Scientist: A methionine at the very start of the target chain sits beside the strands and loops that form this site. The target is a bacterial CENP-V/GFA domain-containing protein, and the binder is a 94-residue minibinder.

Target sequence: MHTLTGACHCGNIHIAIALTQSPDRYAPRACDCDFCRKHGASYLSDPHGSMQLEVRDADFMVKYRHGSQLADFLLCSRCGVLIGVLYQDGNRRYGTVNCAALQQTAALGIPVSVSPRLLAGSEKTARWSALWFPDVVITTAKP

Starting binder: GEEDTEGNREENMEAIEELKKEYKRAKKFYEKNKKRYSKDDAIFLAVLLQAIRRHIRAAKNAKKYKERVENIRYAKEFLEEFYRQVRKAEKKLQ

How do they meet?

Colleague: The binder's second helix lies across the target's strands and nearby loops, while its third helix covers that methionine. All structures and binding effects here are predictions, and none is an experimental finding.

Scientist: Binder Glu77, on helix 3, rests against target Met1. Is E77D affinity-enhancing, affinity-reducing or affinity-neutral?

Colleague: Affinity-reducing, as predicted against the starting design. No reliable bound arrangement emerges. Aspartate keeps the charge but is a carbon shorter, so it may reach the methionine less well.

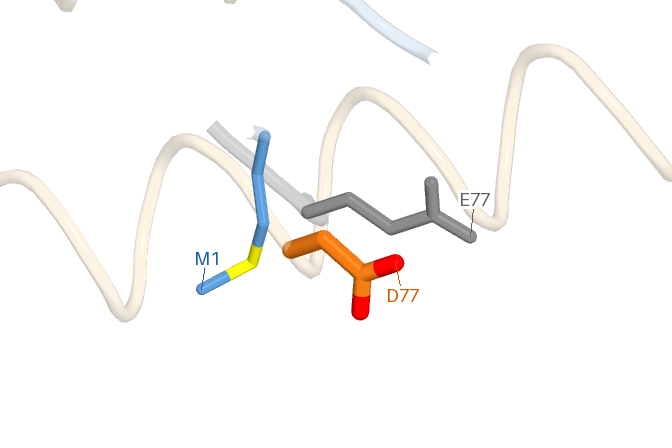
E77D beside target Met1, with the old side chain in gray, the new one in orange and the target in blue. Throughout, dashed lines are the polar contacts of just the one model drawn; the discussion ignores those that don't recur across predictions.

Scientist: Binder Gln50, on helix 2, touches target Ser50 and Val137 and hydrogen-bonds to the backbone of target Met51. Assume Q50S is introduced. Is binding predicted to drop?

Colleague: Yes, it's predicted to drop, and the binder's placement is uncertain. Serine is polar too, but probably too short to reach that backbone.

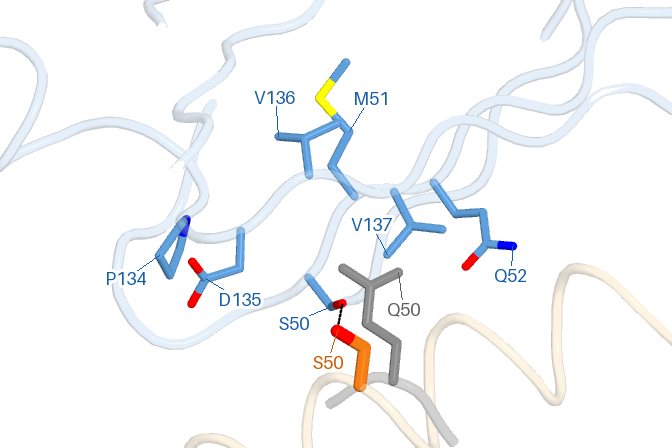
Q50S with target Ser50, Met51, Gln52 and Val137.

Scientist: Binder Arg54, a turn along, hydrogen-bonds to the target at Ser50 and the backbone of His48 and Gly49, and leans on its Pro134. R54L: good idea or bad idea for binding?

Colleague: Bad idea by the prediction; binding drops. The complex is poorly defined, plausibly because leucine's side chain cannot make any of those hydrogen bonds.

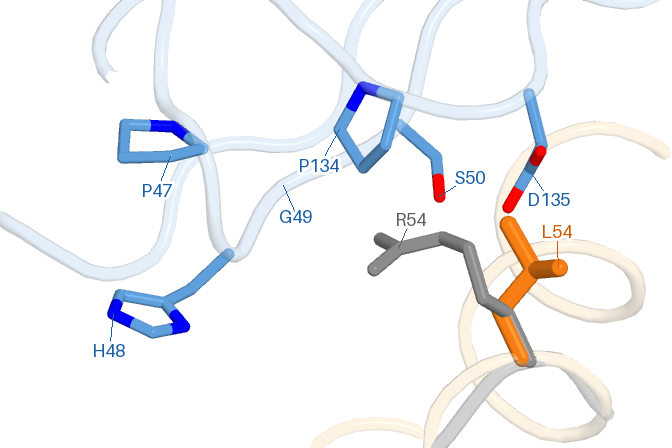
R54L laid onto the earlier design's pose, with target His48, Gly49, Ser50 and Pro134.

Scientist: Binder His55, next on that helix, lies against target His48 and hydrogen-bonds to its backbone. After H55D, does binding go down?

Colleague: Yes, predicted binding goes down, with no dependable fit to inspect. Aspartate lacks the ring and normally cannot donate a side-chain hydrogen bond, and either loss could matter at this loop.

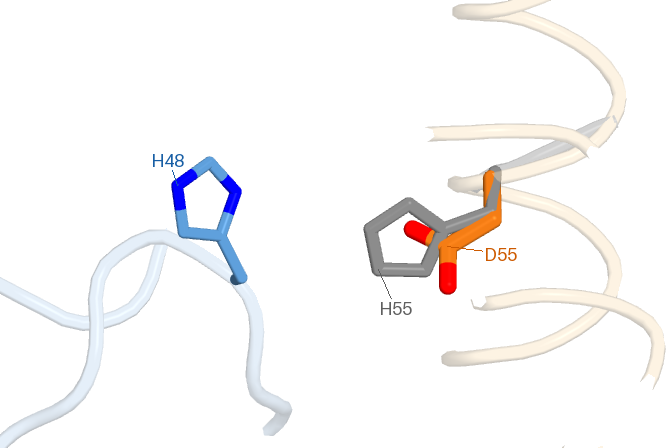
H55D laid onto the earlier design's pose, beside target His48.

Scientist: Binder Phe78, on helix 3, sits against target Met1, Ala18 and Thr20. How would you categorise F78M?

Colleague: As affinity-reducing in the prediction. The new contacts are uncertain. Methionine is hydrophobic, but its flexible chain may cover this patch less well than a flat ring.

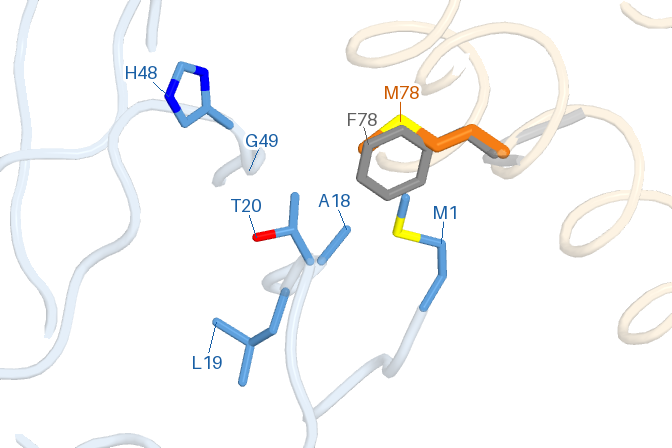
F78M laid onto the earlier design's pose, with target Met1, Ala18 and Thr20.

Scientist: Assume F78D replaces that same ring. Is binding predicted to fall?

Colleague: Yes, it's expected to fall, again without a trustworthy placement. Losing the ring is the likely common cause, and burying a charge could add a cost.

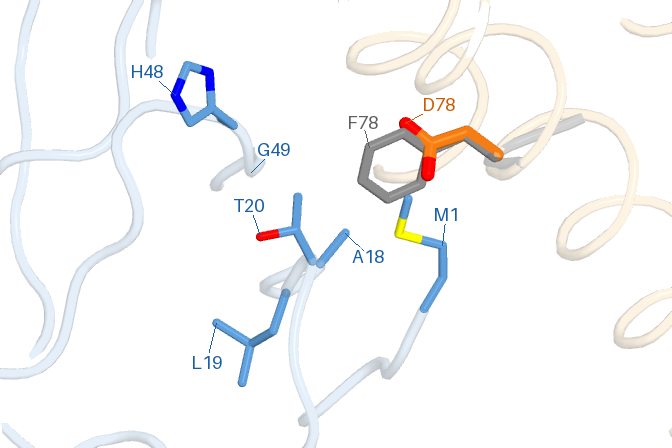
F78D laid onto the earlier design's pose, with target Met1, Ala18 and Thr20.

Scientist: Binder Leu48, on helix 2, only grazes target Thr3 and Ala18. Is L48Y a good or bad idea?

Colleague: A bad one for predicted binding, which drops. The binder finds no clear seat. Even a lightly engaged position can be selective about shape, and tyrosine may be too bulky here.

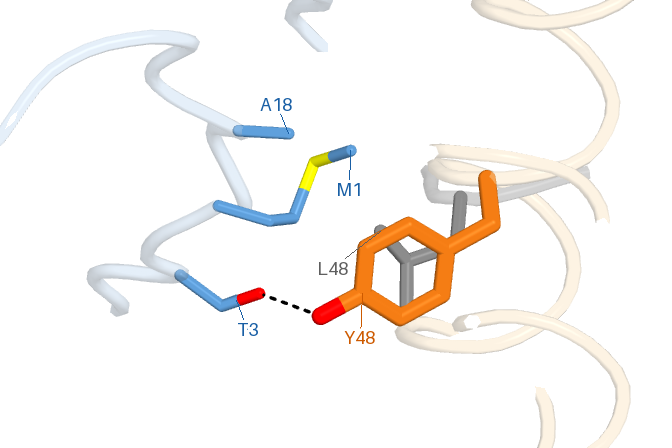
L48Y with target Met1, Thr3 and Ala18.

Scientist: Binder Ala46, also on helix 2, just brushes target Gln52. Does binding go down after A46Y?

Colleague: Yes, computed binding goes down. A large ring might crowd the target's strand, but the geometry is too uncertain to show the cause.

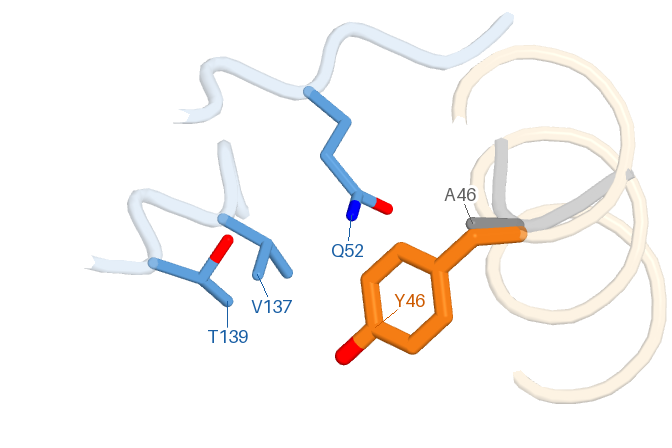
A46Y laid onto the earlier design's pose, with target Gln52, Val137 and Thr139.

Scientist: Back to binder Glu77, against target Met1. Which category does E77L fall into?

Colleague: Affinity-reducing, the prediction says, with no well-defined complex. Leucine would seem to suit a methionine, yet it loses out as aspartate does. Glutamate's combination of reach and a charged tip may be what counts.

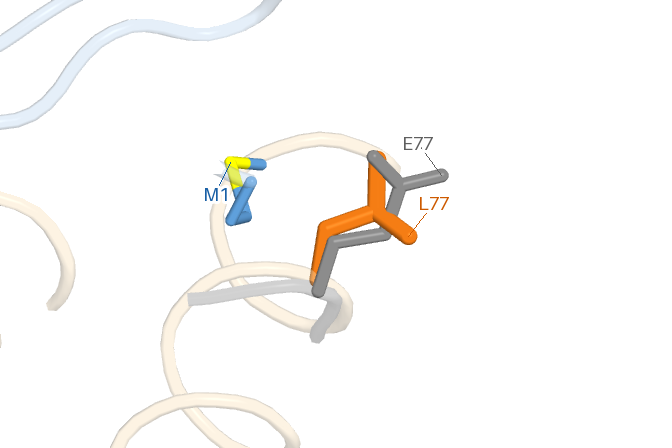
E77L beside target Met1.

Scientist: Binder Ala51, on helix 2, hydrogen-bonds through its backbone to target Ser50. Suppose A51D is introduced. Is binding predicted to drop?

Colleague: Yes, a drop is predicted, and the docking is unreliable. Where the backbone comes this close, there is probably little room for a larger, charged side chain.

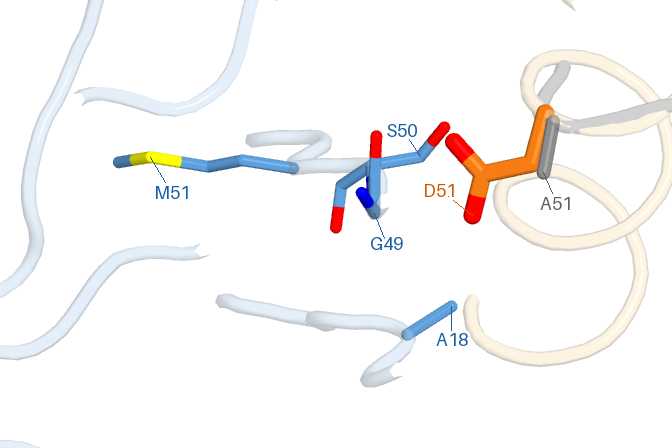
A51D laid onto the earlier design's pose, with target Ala18, Gly49, Ser50 and Met51.

Scientist: Binder Lys39, early in helix 2, contacts target His14 and Glu54. K39T: good idea or bad?

Colleague: Good idea; predicted affinity rises, and this replaces the start as the best design so far. Threonine stays against target His14 but leaves Glu54. Binder Asp40 gains a hydrogen bond to that histidine, and binder Phe78 reaches target Leu19. The shorter side chain may let the helix settle more comfortably.

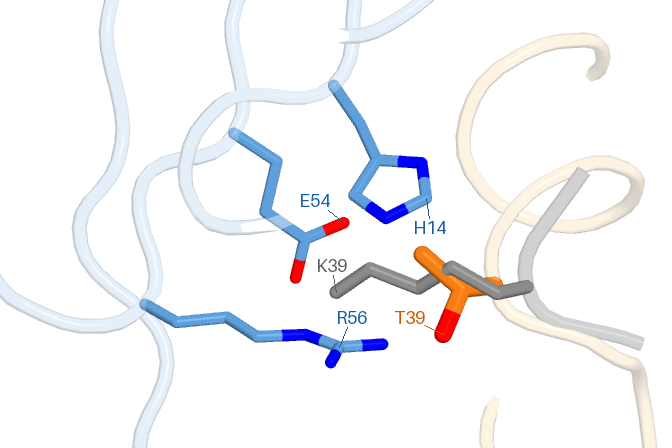
K39T with target His14, Glu54 and Arg56.

Scientist: Binder Ala58, far along helix 2, has no lasting contact with the target. With A58Y added, does binding go down?

Colleague: No, it's predicted to go up instead, so the best design so far carries K39T/A58Y. Tyrosine hydrogen-bonds to target Arg92, apparently spanning a gap that alanine cannot. That seems to outweigh binder Phe78 losing touch with target Leu19.

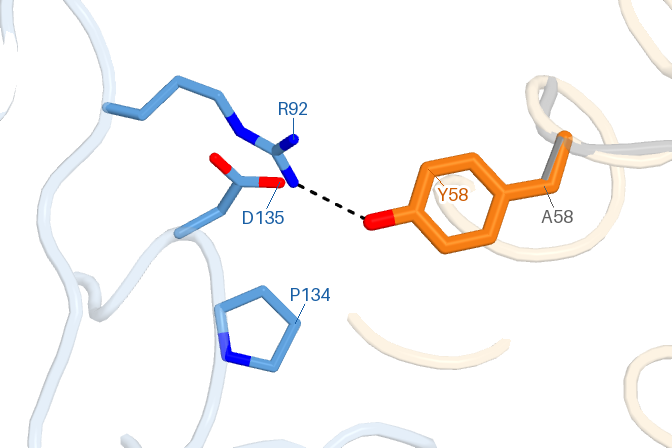
A58Y with target Arg92, Pro134 and Asp135.

Scientist: Binder Glu81, on helix 3, lies against target Met1. How would you categorise E81A on that background?

Colleague: Affinity-reducing by prediction, so it isn't kept. Alanine hardly reaches the methionine, and binder Phe44 loses contact with target Leu4. Glutamate's longer chain probably helps enclose the methionine.

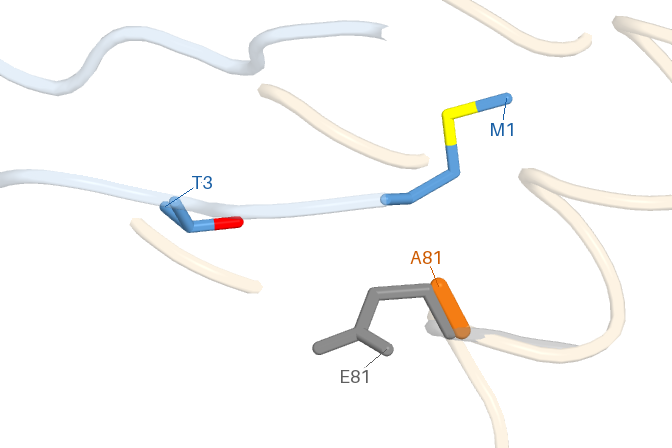
E81A with target Met1 and Thr3.

Scientist: Binder Leu48 still only skims target Thr3 and Ala18. Assume L48I is introduced. Is binding predicted to drop?

Colleague: Yes, it's predicted to fall below the best design so far. Isoleucine actually sits more firmly against target Thr3, so the contacts don't explain it. Given the tyrosine result, leucine's particular shape may suit this spot in the helix.

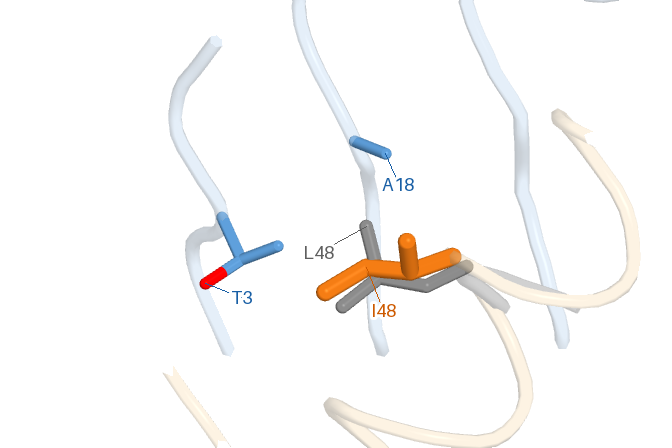
L48I with target Thr3 and Ala18.

Scientist: Binder Tyr74, on helix 3, nestles against target Met1, Thr20 and His48. Y74Q: good or bad idea?

Colleague: Bad idea; predicted binding drops sharply, so tyrosine stays. No credible bound arrangement remains. Glutamine can hydrogen-bond, but likely cannot replace a broad ring bridging the target's chain end and loops.

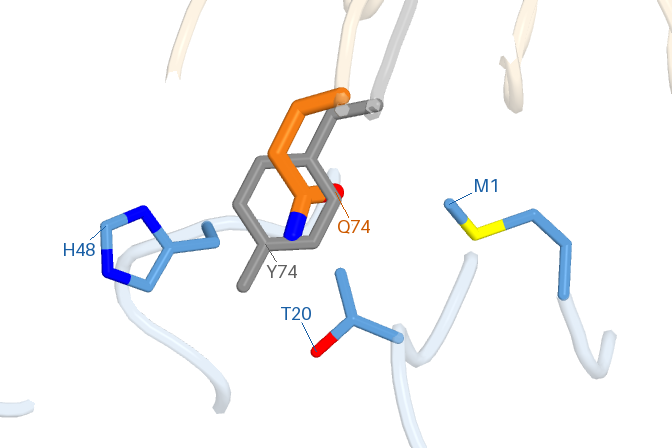
Y74Q with target Met1, Thr20 and His48.

Scientist: Binder Phe44, on helix 2, lies across target Thr3, Leu4 and Thr5. After F44K, does binding go down?

Colleague: No, predicted binding goes up, by a large margin, and the change is kept. Lysine touches only target Thr5, and binder Asp40 loses its hydrogen bond to target His14. However, binder Arg54 gains a salt bridge with target Asp135 and a hydrogen bond to the backbone of target Pro134, while binder Phe78 regains target Leu19. A flexible, polar side chain may suit the threonine surface and let the binder shift toward those distant partners.

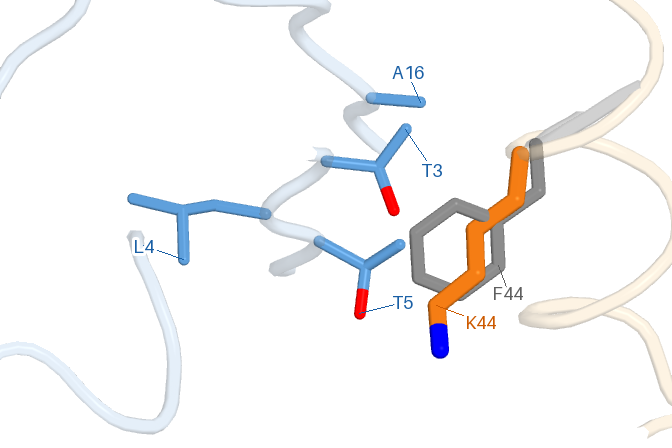
F44K with target Thr3, Leu4, Thr5 and Ala16.

Scientist: Which design is best overall?

Colleague: K39T/A58Y/F44K, which is predicted to bind far better than the start and has a confidently modelled interface.

Its sequence is: GEEDTEGNREENMEAIEELKKEYKRAKKFYEKNKKRYSTDDAIKLAVLLQAIRRHIRYAKNAKKYKERVENIRYAKEFLEEFYRQVRKAEKKLQ

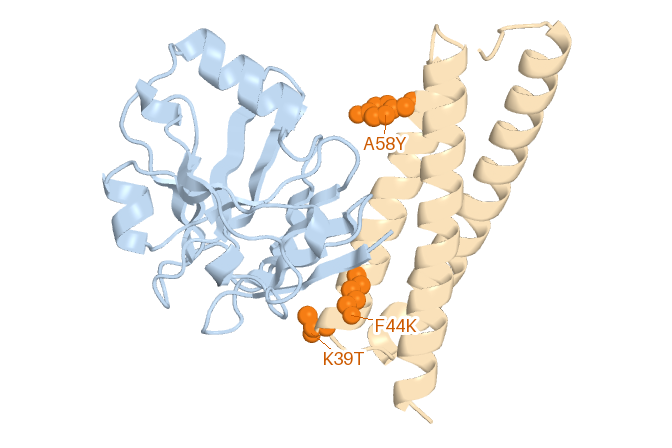
The whole final complex, with the target in pale blue, the binder in pale orange and the K39T/A58Y/F44K side chains as orange spheres.

Scientist: What does this target want from a binder?

Colleague: On binder helix 2, the predictions favor hydrogen-bonding side chains with enough reach: Gln50 for the backbone of target Met51, Arg54 for target Ser50 and Asp135, His55 for target His48, and Tyr58 for target Arg92. Binder Ile43 and Val47 give hydrophobic contact with the strands, and binder Arg57 pairs with target Asp135, though no change tests those positions. Early in that helix, threonine is favored over lysine at 39, and lysine strongly over phenylalanine at 44.

On binder helix 3, they favor the rings of Tyr74 and Phe78 over target Met1 and Thr20, with binder Glu77 and Glu81 flanking the methionine. They argue against removing those rings, shortening those glutamates or the hydrogen-bonding side chains, replacing binder Leu48 with tyrosine or isoleucine, and putting a bulky ring at binder Ala46 or a negative charge at binder Ala51.